# Shaping a nanobody against quinol monooxygenase YgiN

How does a binder cover a surface that is partly oily and partly polar? This site on quinol monooxygenase YgiN, from Negativicutes, mixes flexible methionines and aromatic rings with glutamines and glutamates. Burying nonpolar atoms is generally favorable, but polar groups buried alongside them need new partners in place of water.

Target sequence: MNGIALEQKDKGVGKVVYMHRYEVIPEKLAKYQKLATQEARRAVNEDDGVLGMFVTAEHDAPNVIHTMEIYRDREAFEKYQASEACQTYMMEVMPMFSMTHMVENMPGNIVLSDKGIHKRLVTKD

Starting nanobody (VHH): QVQLQESGGGLVQPGGSLRLSCAASGSVFELLLLGWYRQPPGKQREWVATISNKYTTKYADSVKGRFAISRDNAKNTVYLQMNDLKPEDTAVYYCNAYRGGPFSWGQGTQVTVSS

Predicted starting complex, target first:
Amino acid sequence: MNGIALEQKDKGVGKVVYMHRYEVIPEKLAKYQKLATQEARRAVNEDDGVLGMFVTAEHDAPNVIHTMEIYRDREAFEKYQASEACQTYMMEVMPMFSMTHMVENMPGNIVLSDKGIHKRLVTKD
Amino acid sequence: QVQLQESGGGLVQPGGSLRLSCAASGSVFELLLLGWYRQPPGKQREWVATISNKYTTKYADSVKGRFAISRDNAKNTVYLQMNDLKPEDTAVYYCNAYRGGPFSWGQGTQVTVSS
Repeated sequence: MNGIALEQKDKGVGKVVYMHRYEVIPEKLAKYQKLATQEARRAVNEDDGVLGMFVTAEHDAPNVIHTMEIYRDREAFEKYQASEACQTYMMEVMPMFSMTHMVENMPGNIVLSDKGIHKRLVTKD
Repeated sequence: QVQLQESGGGLVQPGGSLRLSCAASGSVFELLLLGWYRQPPGKQREWVATISNKYTTKYADSVKGRFAISRDNAKNTVYLQMNDLKPEDTAVYYCNAYRGGPFSWGQGTQVTVSS
């Protein structure tokens, strides 16, 4: 029984999450972090269907990076991935990955719960 | 899921030229971020060039001015034109594709630059 998928998929709506593991060349880590932080902030603030982007480092191996990207739906994910901003960002960071260990990426998963994660509100003054 | 196949490798004299091709299947090619990597003998795989879905290109410093990446979306093919080849360019060349999920890799094509 695949009831989990049925509960998250009614017609037209379903949040998706993509999780990635990257090994960054240690000498490039500071630059990678700067670029990743800048693009994560830009995308969440400016790209409507990008709901969250989290960039984390393993405690004992800080050059091993795990990301979690949350999108409104698969269409939003595909639109972001094809965007000039995403493509430019990936062109900058791809040379920073260690190819000694293959980069691992997970297929998109269906979000079952997103309590405690909210898109940043615009501050009014 | 993108399947990639390289071709066009071979033996060439220093100063010579080769054009590598990489045919893609199984995805919407015009949306892919495409690139070339190489693995010299006894060394790790290293980045060579990337071309975006909007035709923006970027090159490793060691190949700038000598190599040119291009794409033909009608033929689902990415190319690497390699000019003024040097012995240091000897490597297995891999094409790759990215579309937000796993990187896709070809099986590689050997380029040998030798007198």

All structures and binding effects here are computational predictions, with no experimental measurements behind them. Numbering runs sequentially along each chain and follows no antibody scheme.

At the outset, the nanobody's Leu33, Thr50, Tyr98 and Phe103 cover a helical patch formed by target Met90, Met91 and Met94. CDR3 also reaches target Glu78, Gln81 and Asn105, while the framework meets a loop around target Met99. Each design makes replacements in the parent sequence, meaning the best nanobody up to that point, and is compared with it.

## Design 1

T56R/G100L/G101A/P102E is predicted to bind better and becomes the parent sequence. In CDR2, Thr56 only grazes target Met91, whereas Arg56 rests against it, forms a salt bridge with target Glu84 and hydrogen-bonds to Thr88.

In CDR3, Leu100 trades glycine's backbone hydrogen bond to target Gln81 for packing against Phe77, Glu78 and Gln81. Ala101 nestles against target Tyr18 and Phe77, its backbone bonding to His20 and Gln81 instead of Asn105. Glu102 loses most of proline's contact with target Asn105, which now bonds to the backbone of the nanobody's Phe103. Filling space beside the former glycines plausibly helps, but no replacement can be credited alone.

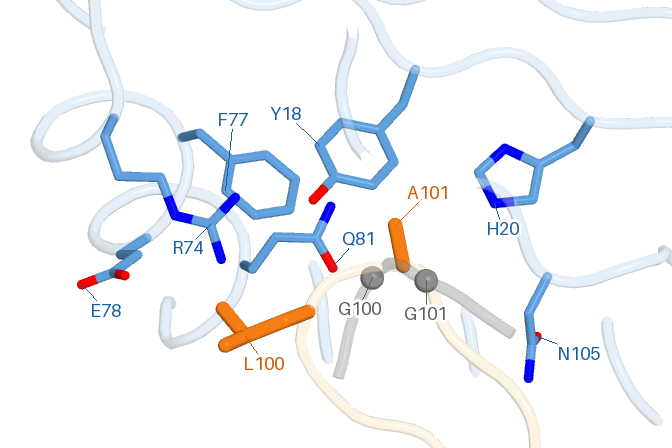
G101A and G100L near target Tyr18, His20, Phe77 and Gln81, with old side chains gray, new ones orange and target residues blue. Here and below, any dashes link polar atoms that lie close in one sampled model; the text goes by what most predictions agree on, which may be fewer bonds.

## Design 2

S52M/K54H/L100V/A101Y is a predicted loss and is set aside. In CDR2, Met52 gains packing against target Glu84, Gln87 and Met91, and His54 finds no lasting partner. The shorter Val100 lets go of target Glu78. Tyr101 reaches target Glu69, Val103 and Asn105, but gives up alanine's fit against Tyr18 and Phe77 and its backbone bonds to His20 and Gln81. The ring may be too large for that arrangement, though the other replacements cloud the cause.

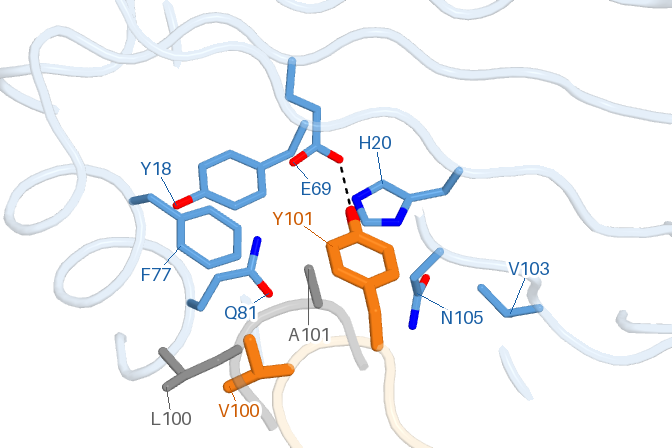
A101Y and L100V among target Tyr18, His20, Glu69, Phe77 and Gln81.

## Design 3

R56Q leaves computed binding about the same, so Arg56 stays. Glutamine only brushes target Glu84, Thr88 and Met91, without arginine's salt bridge or hydrogen bond. Those interactions apparently contribute little overall, perhaps because water competes well for the same groups.

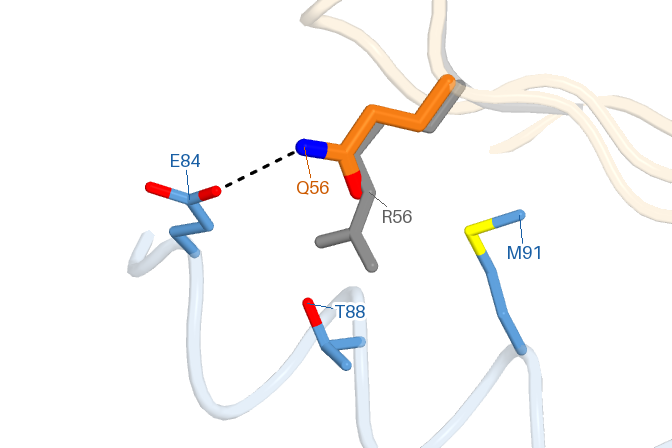
R56Q beside target Glu84, Thr88 and Met91.

## Design 4

Y98L is predicted to make little difference and is not kept. At this CDR3 position, leucine preserves tyrosine's contact with target Met90 but cannot hydrogen-bond to Gln81. The nanobody's Asn53 meanwhile gains a backbone bond to target Gln87. Either the hydroxyl is dispensable or its loss is offset.

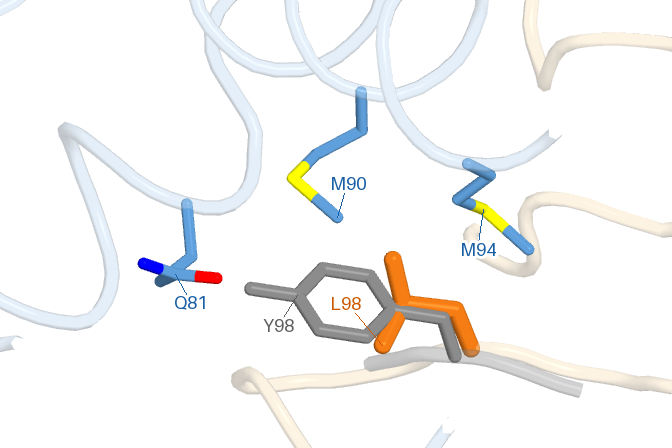
Y98L with target Gln81, Met90 and Met94.

## Design 5

With L33F/K58V, computed binding goes down, and the parent sequence stands. Leu33 in CDR1 sits against target Met90 and Met91, and phenylalanine extends to Gln87 and Met94 as well. Val58 in CDR2 exchanges lysine's salt bridge to target Glu92 for contact with Met91, from which the nanobody's Arg56 withdraws. Either the added bulk or the missing charge pair could be responsible.

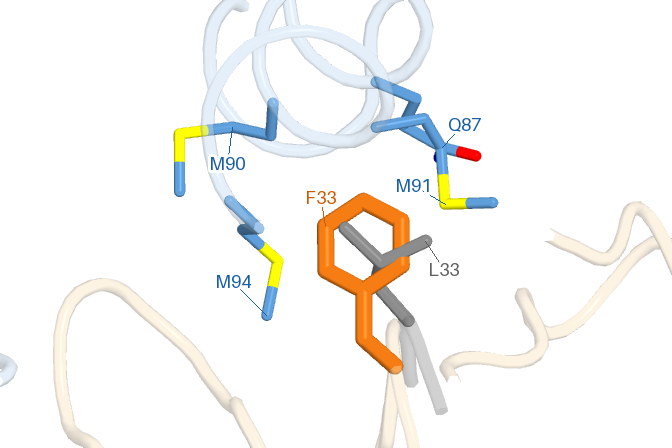
L33F against target Gln87, Met90, Met91 and Met94.

## Design 6

S52Q/T57M is expected to be roughly neutral and is not adopted. Where Ser52 hardly reaches the target, glutamine hydrogen-bonds to target Glu84 and Gln87 and leans on Met91. Met57 remains as peripheral as threonine. The nanobody's Arg56 loses its contact with target Met91, so neighboring CDR2 side chains may simply be competing for one surface.

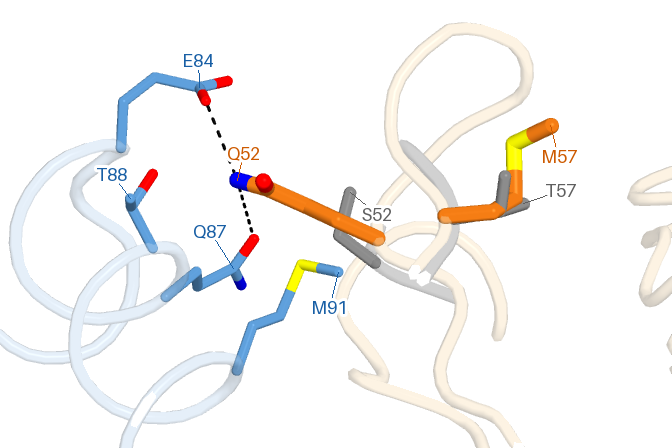
S52Q and T57M near target Glu84, Gln87, Thr88 and Met91.

## Design 7

N53S is predicted to boost binding and is carried forward. In the parent sequence, Asn53 of CDR2 merely lies against target Gln87. Serine hydrogen-bonds to that glutamine through both side chain and backbone, and the backbone of the nanobody's Leu31 joins in. The shorter side chain probably lets CDR1 and CDR2 settle around the glutamine's amide, which can both donate and accept hydrogen bonds.

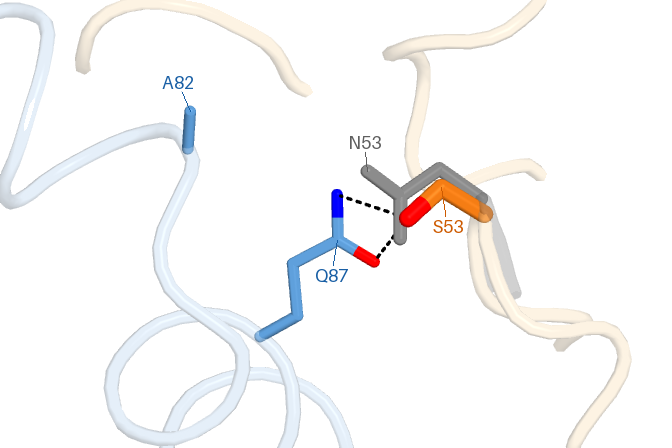
N53S beside target Ala82 and Gln87.

## Design 8

V28D/L32M gives a predicted gain, and both CDR1 replacements enter the parent sequence. Neither valine nor aspartate at position 28 holds a contact with the target, and Met32, like leucine, only skims target Gln87. The contacts do not explain this result.

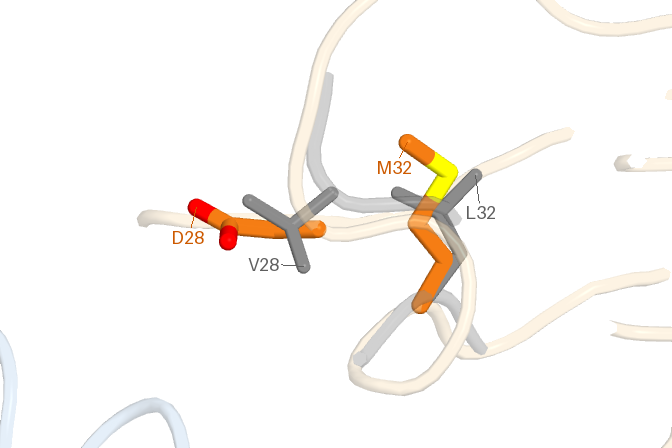
L32M and V28D, with no target residue near enough to be drawn.

## Design 9

L33I/L100I is predicted to bind far worse and is discarded. Ile33 shifts from target Met90 and Met91 to Gln87 and Met94, while Ile100 keeps target Phe77 and Glu78 but loses Gln81. Farther away, framework Gln44 loses its hydrogen bond to target Thr100, and framework Arg45 parts from target Met102. Isoleucine has leucine's size but branches nearer the backbone, so a shape mismatch at either position may disturb how the whole nanobody sits.

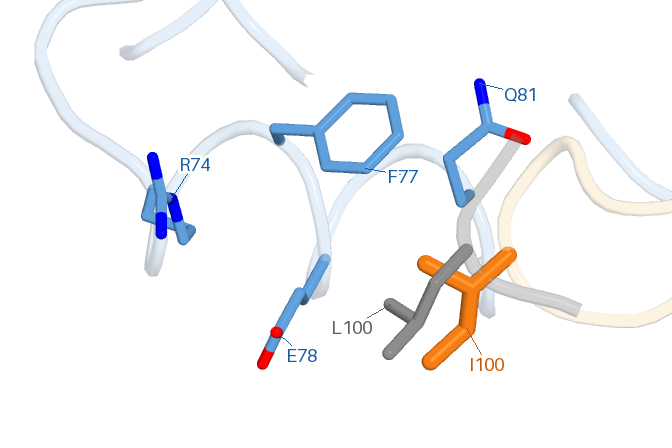
L100I with target Arg74, Phe77, Glu78 and Gln81.

## Design 10

L33F alone is expected to hurt binding greatly, so leucine stays. The ring retains target Met90 and Met91 and adds Gln87 and Met94. Elsewhere, however, the nanobody's Leu31, Gln44 and Arg45 lose their respective links to target Gln87, Thr100 and Met102. Here the effect traces to position 33 itself. A larger residue seems to act as a wedge, touching more locally while loosening other parts of the interface.

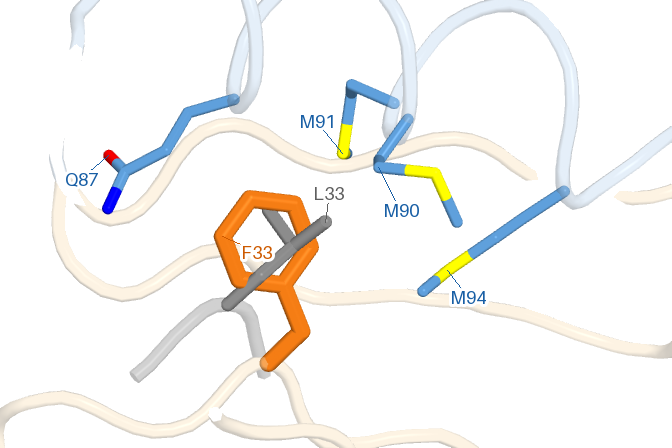
L33F among target Gln87, Met90, Met91 and Met94.

## Design 11

L33I/S52W brings a large predicted loss and is dropped. Unlike serine, Trp52 covers target Glu84, Gln87 and Met91 and hydrogen-bonds to Gln87. Ile33 picks up target Gln87 and Met94 but leaves Met90, and the links made by the nanobody's Leu31, Gln44 and Arg45 disappear again. The recurring pattern casts suspicion on Ile33, although tryptophan may contribute.

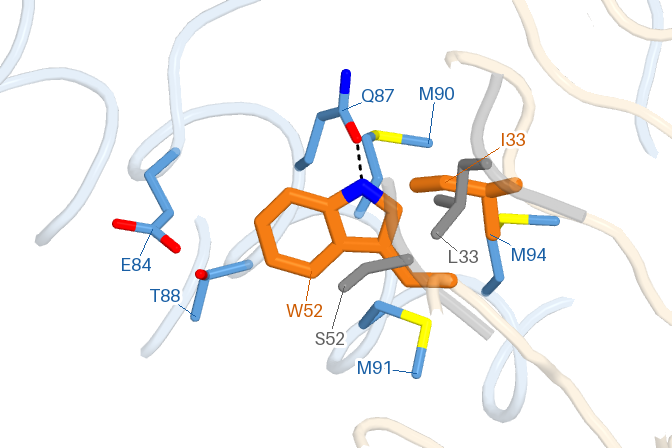
L33I and S52W near target Glu84, Gln87, Met90, Met91 and Met94.

## Design 12

For L33I/Y98S, computed binding goes down sharply, and neither replacement is kept. This time Ile33 holds target Met90 and Met91 while adding Gln87 and Met94, so losing Met90 cannot be a general explanation for the isoleucine designs. Ser98 touches target Met94 but surrenders tyrosine's contacts with Gln81 and Met90. Although CDR3 gains contacts elsewhere, framework Gln44 and Arg45 again lose theirs, suggesting altered seating.

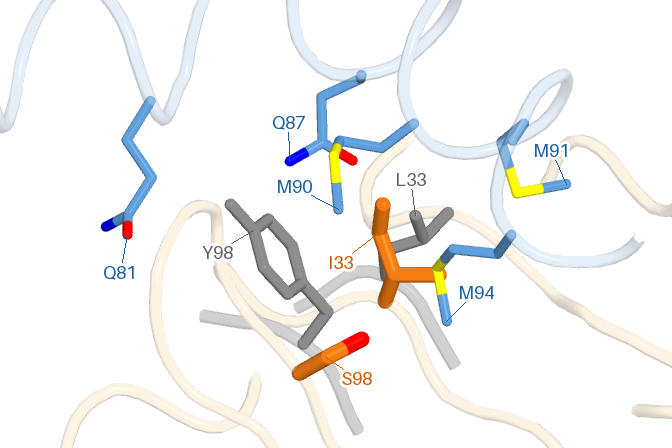
L33I and Y98S with target Gln81, Gln87, Met90, Met91 and Met94.

## Design 13

E30S/E102R has no clear predicted effect, leaving the parent sequence unchanged. Position 30 in CDR1 stays clear of the target, and Arg102 lies against target Asn105 as glutamate does in the parent. Packing of Arg56 against target Glu84, and of Ala101 against target Tyr18, lapses without evident cost. Tolerance of a charge reversal suggests that charge matters little at position 102.

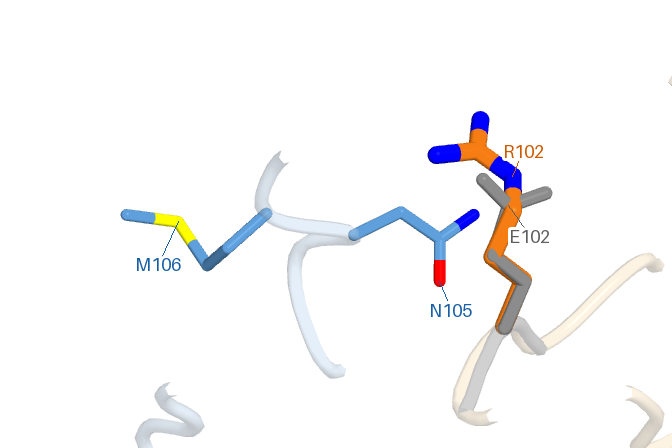
E102R beside target Asn105 and Met106.

## Design 14

L33F/T50L is predicted to diminish binding severely and is rejected. Phe33 again spreads onto target Gln87 and Met94, and Leu50 in CDR2 adds target Met94 to threonine's contact with Met91. The nanobody's Leu31, Gln44 and Arg45 lose the same links as with L33F alone. Leu50 offers no rescue, but its own effect cannot be separated.

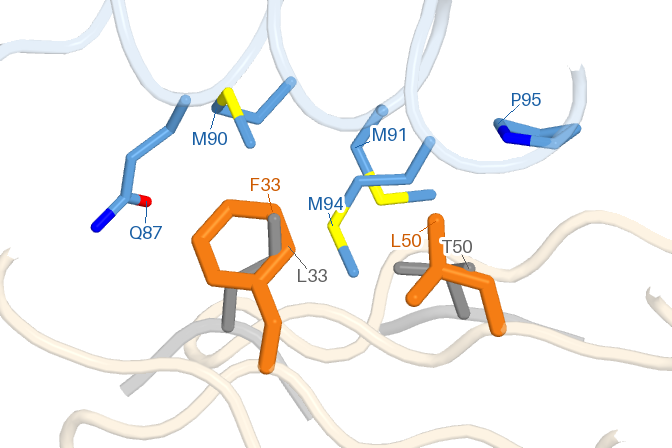
L33F and T50L against target Gln87, Met90, Met91, Met94 and Pro95.

## Design 15

A101D is predicted to bind worse, so alanine remains. Aspartate keeps target Phe77 and adds a side-chain hydrogen bond to Gln81, but loses the Tyr18 contact and the backbone bond to His20. It also brings a negative charge close to target Glu69. Repulsion and the cost of stripping water from a carboxylate probably outweigh the new bond.

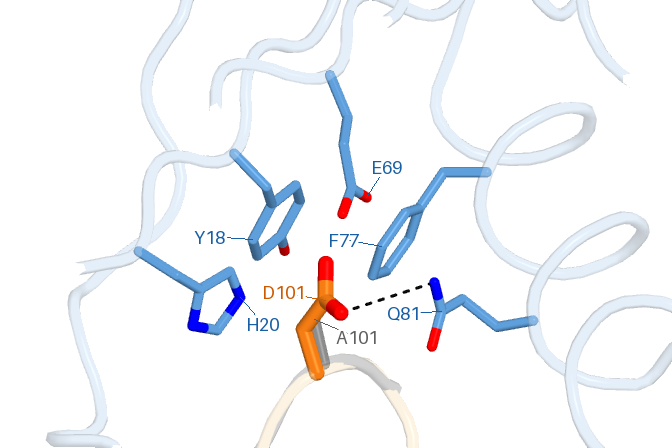
A101D among target Tyr18, His20, Glu69, Phe77 and Gln81.

## Design 16

With K58M, computed binding holds about level, and lysine is retained. In this parent sequence, Lys58 makes only glancing contact with target Met91 and Glu92, so there is no steady salt bridge to lose. Methionine settles against target Met91, while the nanobody's Arg56 loses packing against target Glu84, apparently an even trade.

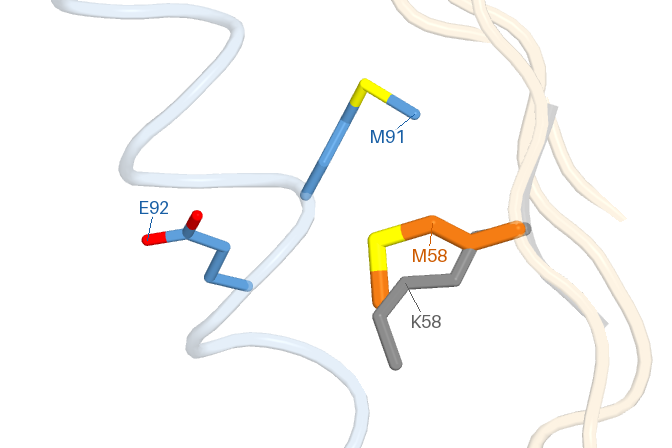
K58M near target Met91 and Glu92.

## Design 17

E30S/S52L/Y55G/R56K is expected neither to help nor to hurt appreciably, and is not carried forward. Positions 30 and 55 have no lasting target contact before or after. Leu52 gains packing against target Gln87, Thr88 and Met91, while Lys56 keeps target Met91 but lacks arginine's polar bonds to Glu84 and Thr88. Leu33 also slips from target Met91, and Leu100 from target Gln81. Gains and losses may cancel.

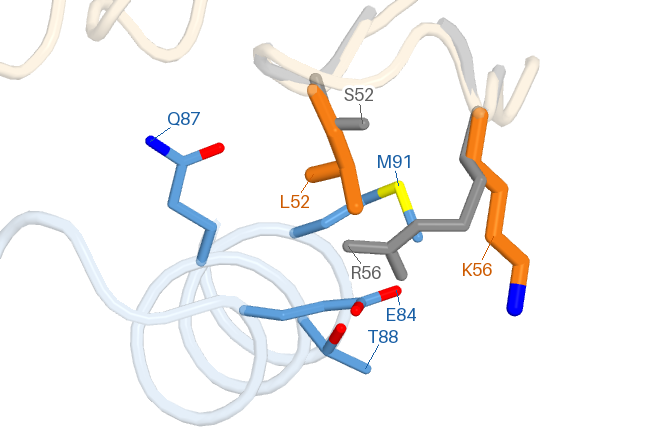
R56K and S52L with target Glu84, Gln87, Thr88 and Met91.

## Design 18

T50Y/A101M is predicted to diminish binding, and the parent sequence is kept. Tyr50 reaches beyond target Met91 to Met94 and Pro95. Met101 touches target His20, Phe77 and Gln81 but loses alanine's backbone hydrogen bonds and its contact with Tyr18. Framework Gln44 and Arg45 also release target Thr100 and Met102. Excess bulk at either replaced position could be the cause.

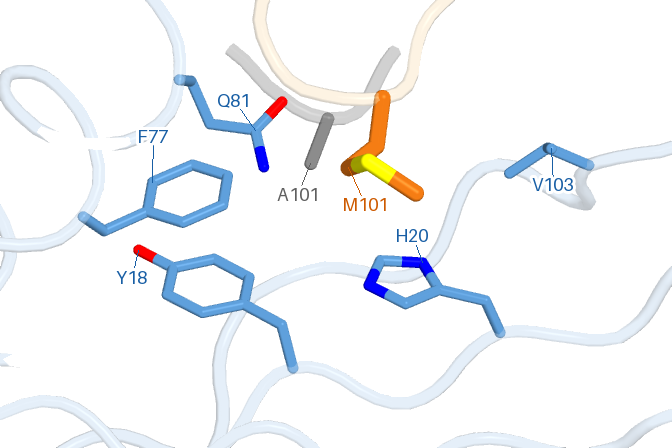
A101M beside target Tyr18, His20, Phe77, Gln81 and Val103.

## What this target wants from a binder

The best sequence overall is that of design 8, which carries V28D/L32M/N53S/T56R/G100L/G101A/P102E. It is predicted to bind far better than the starting nanobody, and its interface is modelled with confidence.

Final nanobody: QVQLQESGGGLVQPGGSLRLSCAASGSDFELMLLGWYRQPPGKQREWVATISSKYRTKYADSVKGRFAISRDNAKNTVYLQMNDLKPEDTAVYYCNAYRLAEFSWGQGTQVTVSS

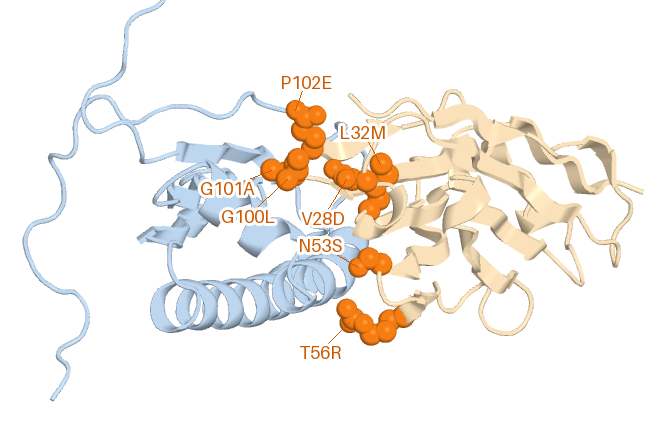
The final complex, with the target pale blue, the nanobody pale orange and side chains that differ from the start as orange spheres.

The predictions favor a close, largely nonpolar cover over target Met90, Met91 and Met94, supplied by the nanobody's Leu33, Thr50, Tyr98 and Phe103. Leucine is preferred at position 33 and tolerated at 98. Framework Tyr37, Gln44, Arg45, Trp47 and Trp105 extend the interface across target Pro95, Met99, Thr100 and Met102. Like Phe103, these framework residues are never replaced, so their role is inferred from contacts.

For the polar groups, the predictions favor small residues with well-placed backbones: Ser53 at target Gln87, and Ala101 at target His20 and Gln81, with Leu100 alongside covering target Phe77. Asp28 and Met32 are favored as a pair, for no evident reason. Nanobody positions 52, 56, 58 and 102 accept some variety with little predicted change.

The main things to avoid are phenylalanine at position 33 and aspartate at 101. Isoleucine at 33 and bulky residues at 50 or 101 also look unfavorable, though they appear only in combinations. Every large predicted loss involves replacing Leu33 and losing the framework links from Gln44 and Arg45, so the predictions favor preserving the fit of the whole interface over adding contacts at one spot.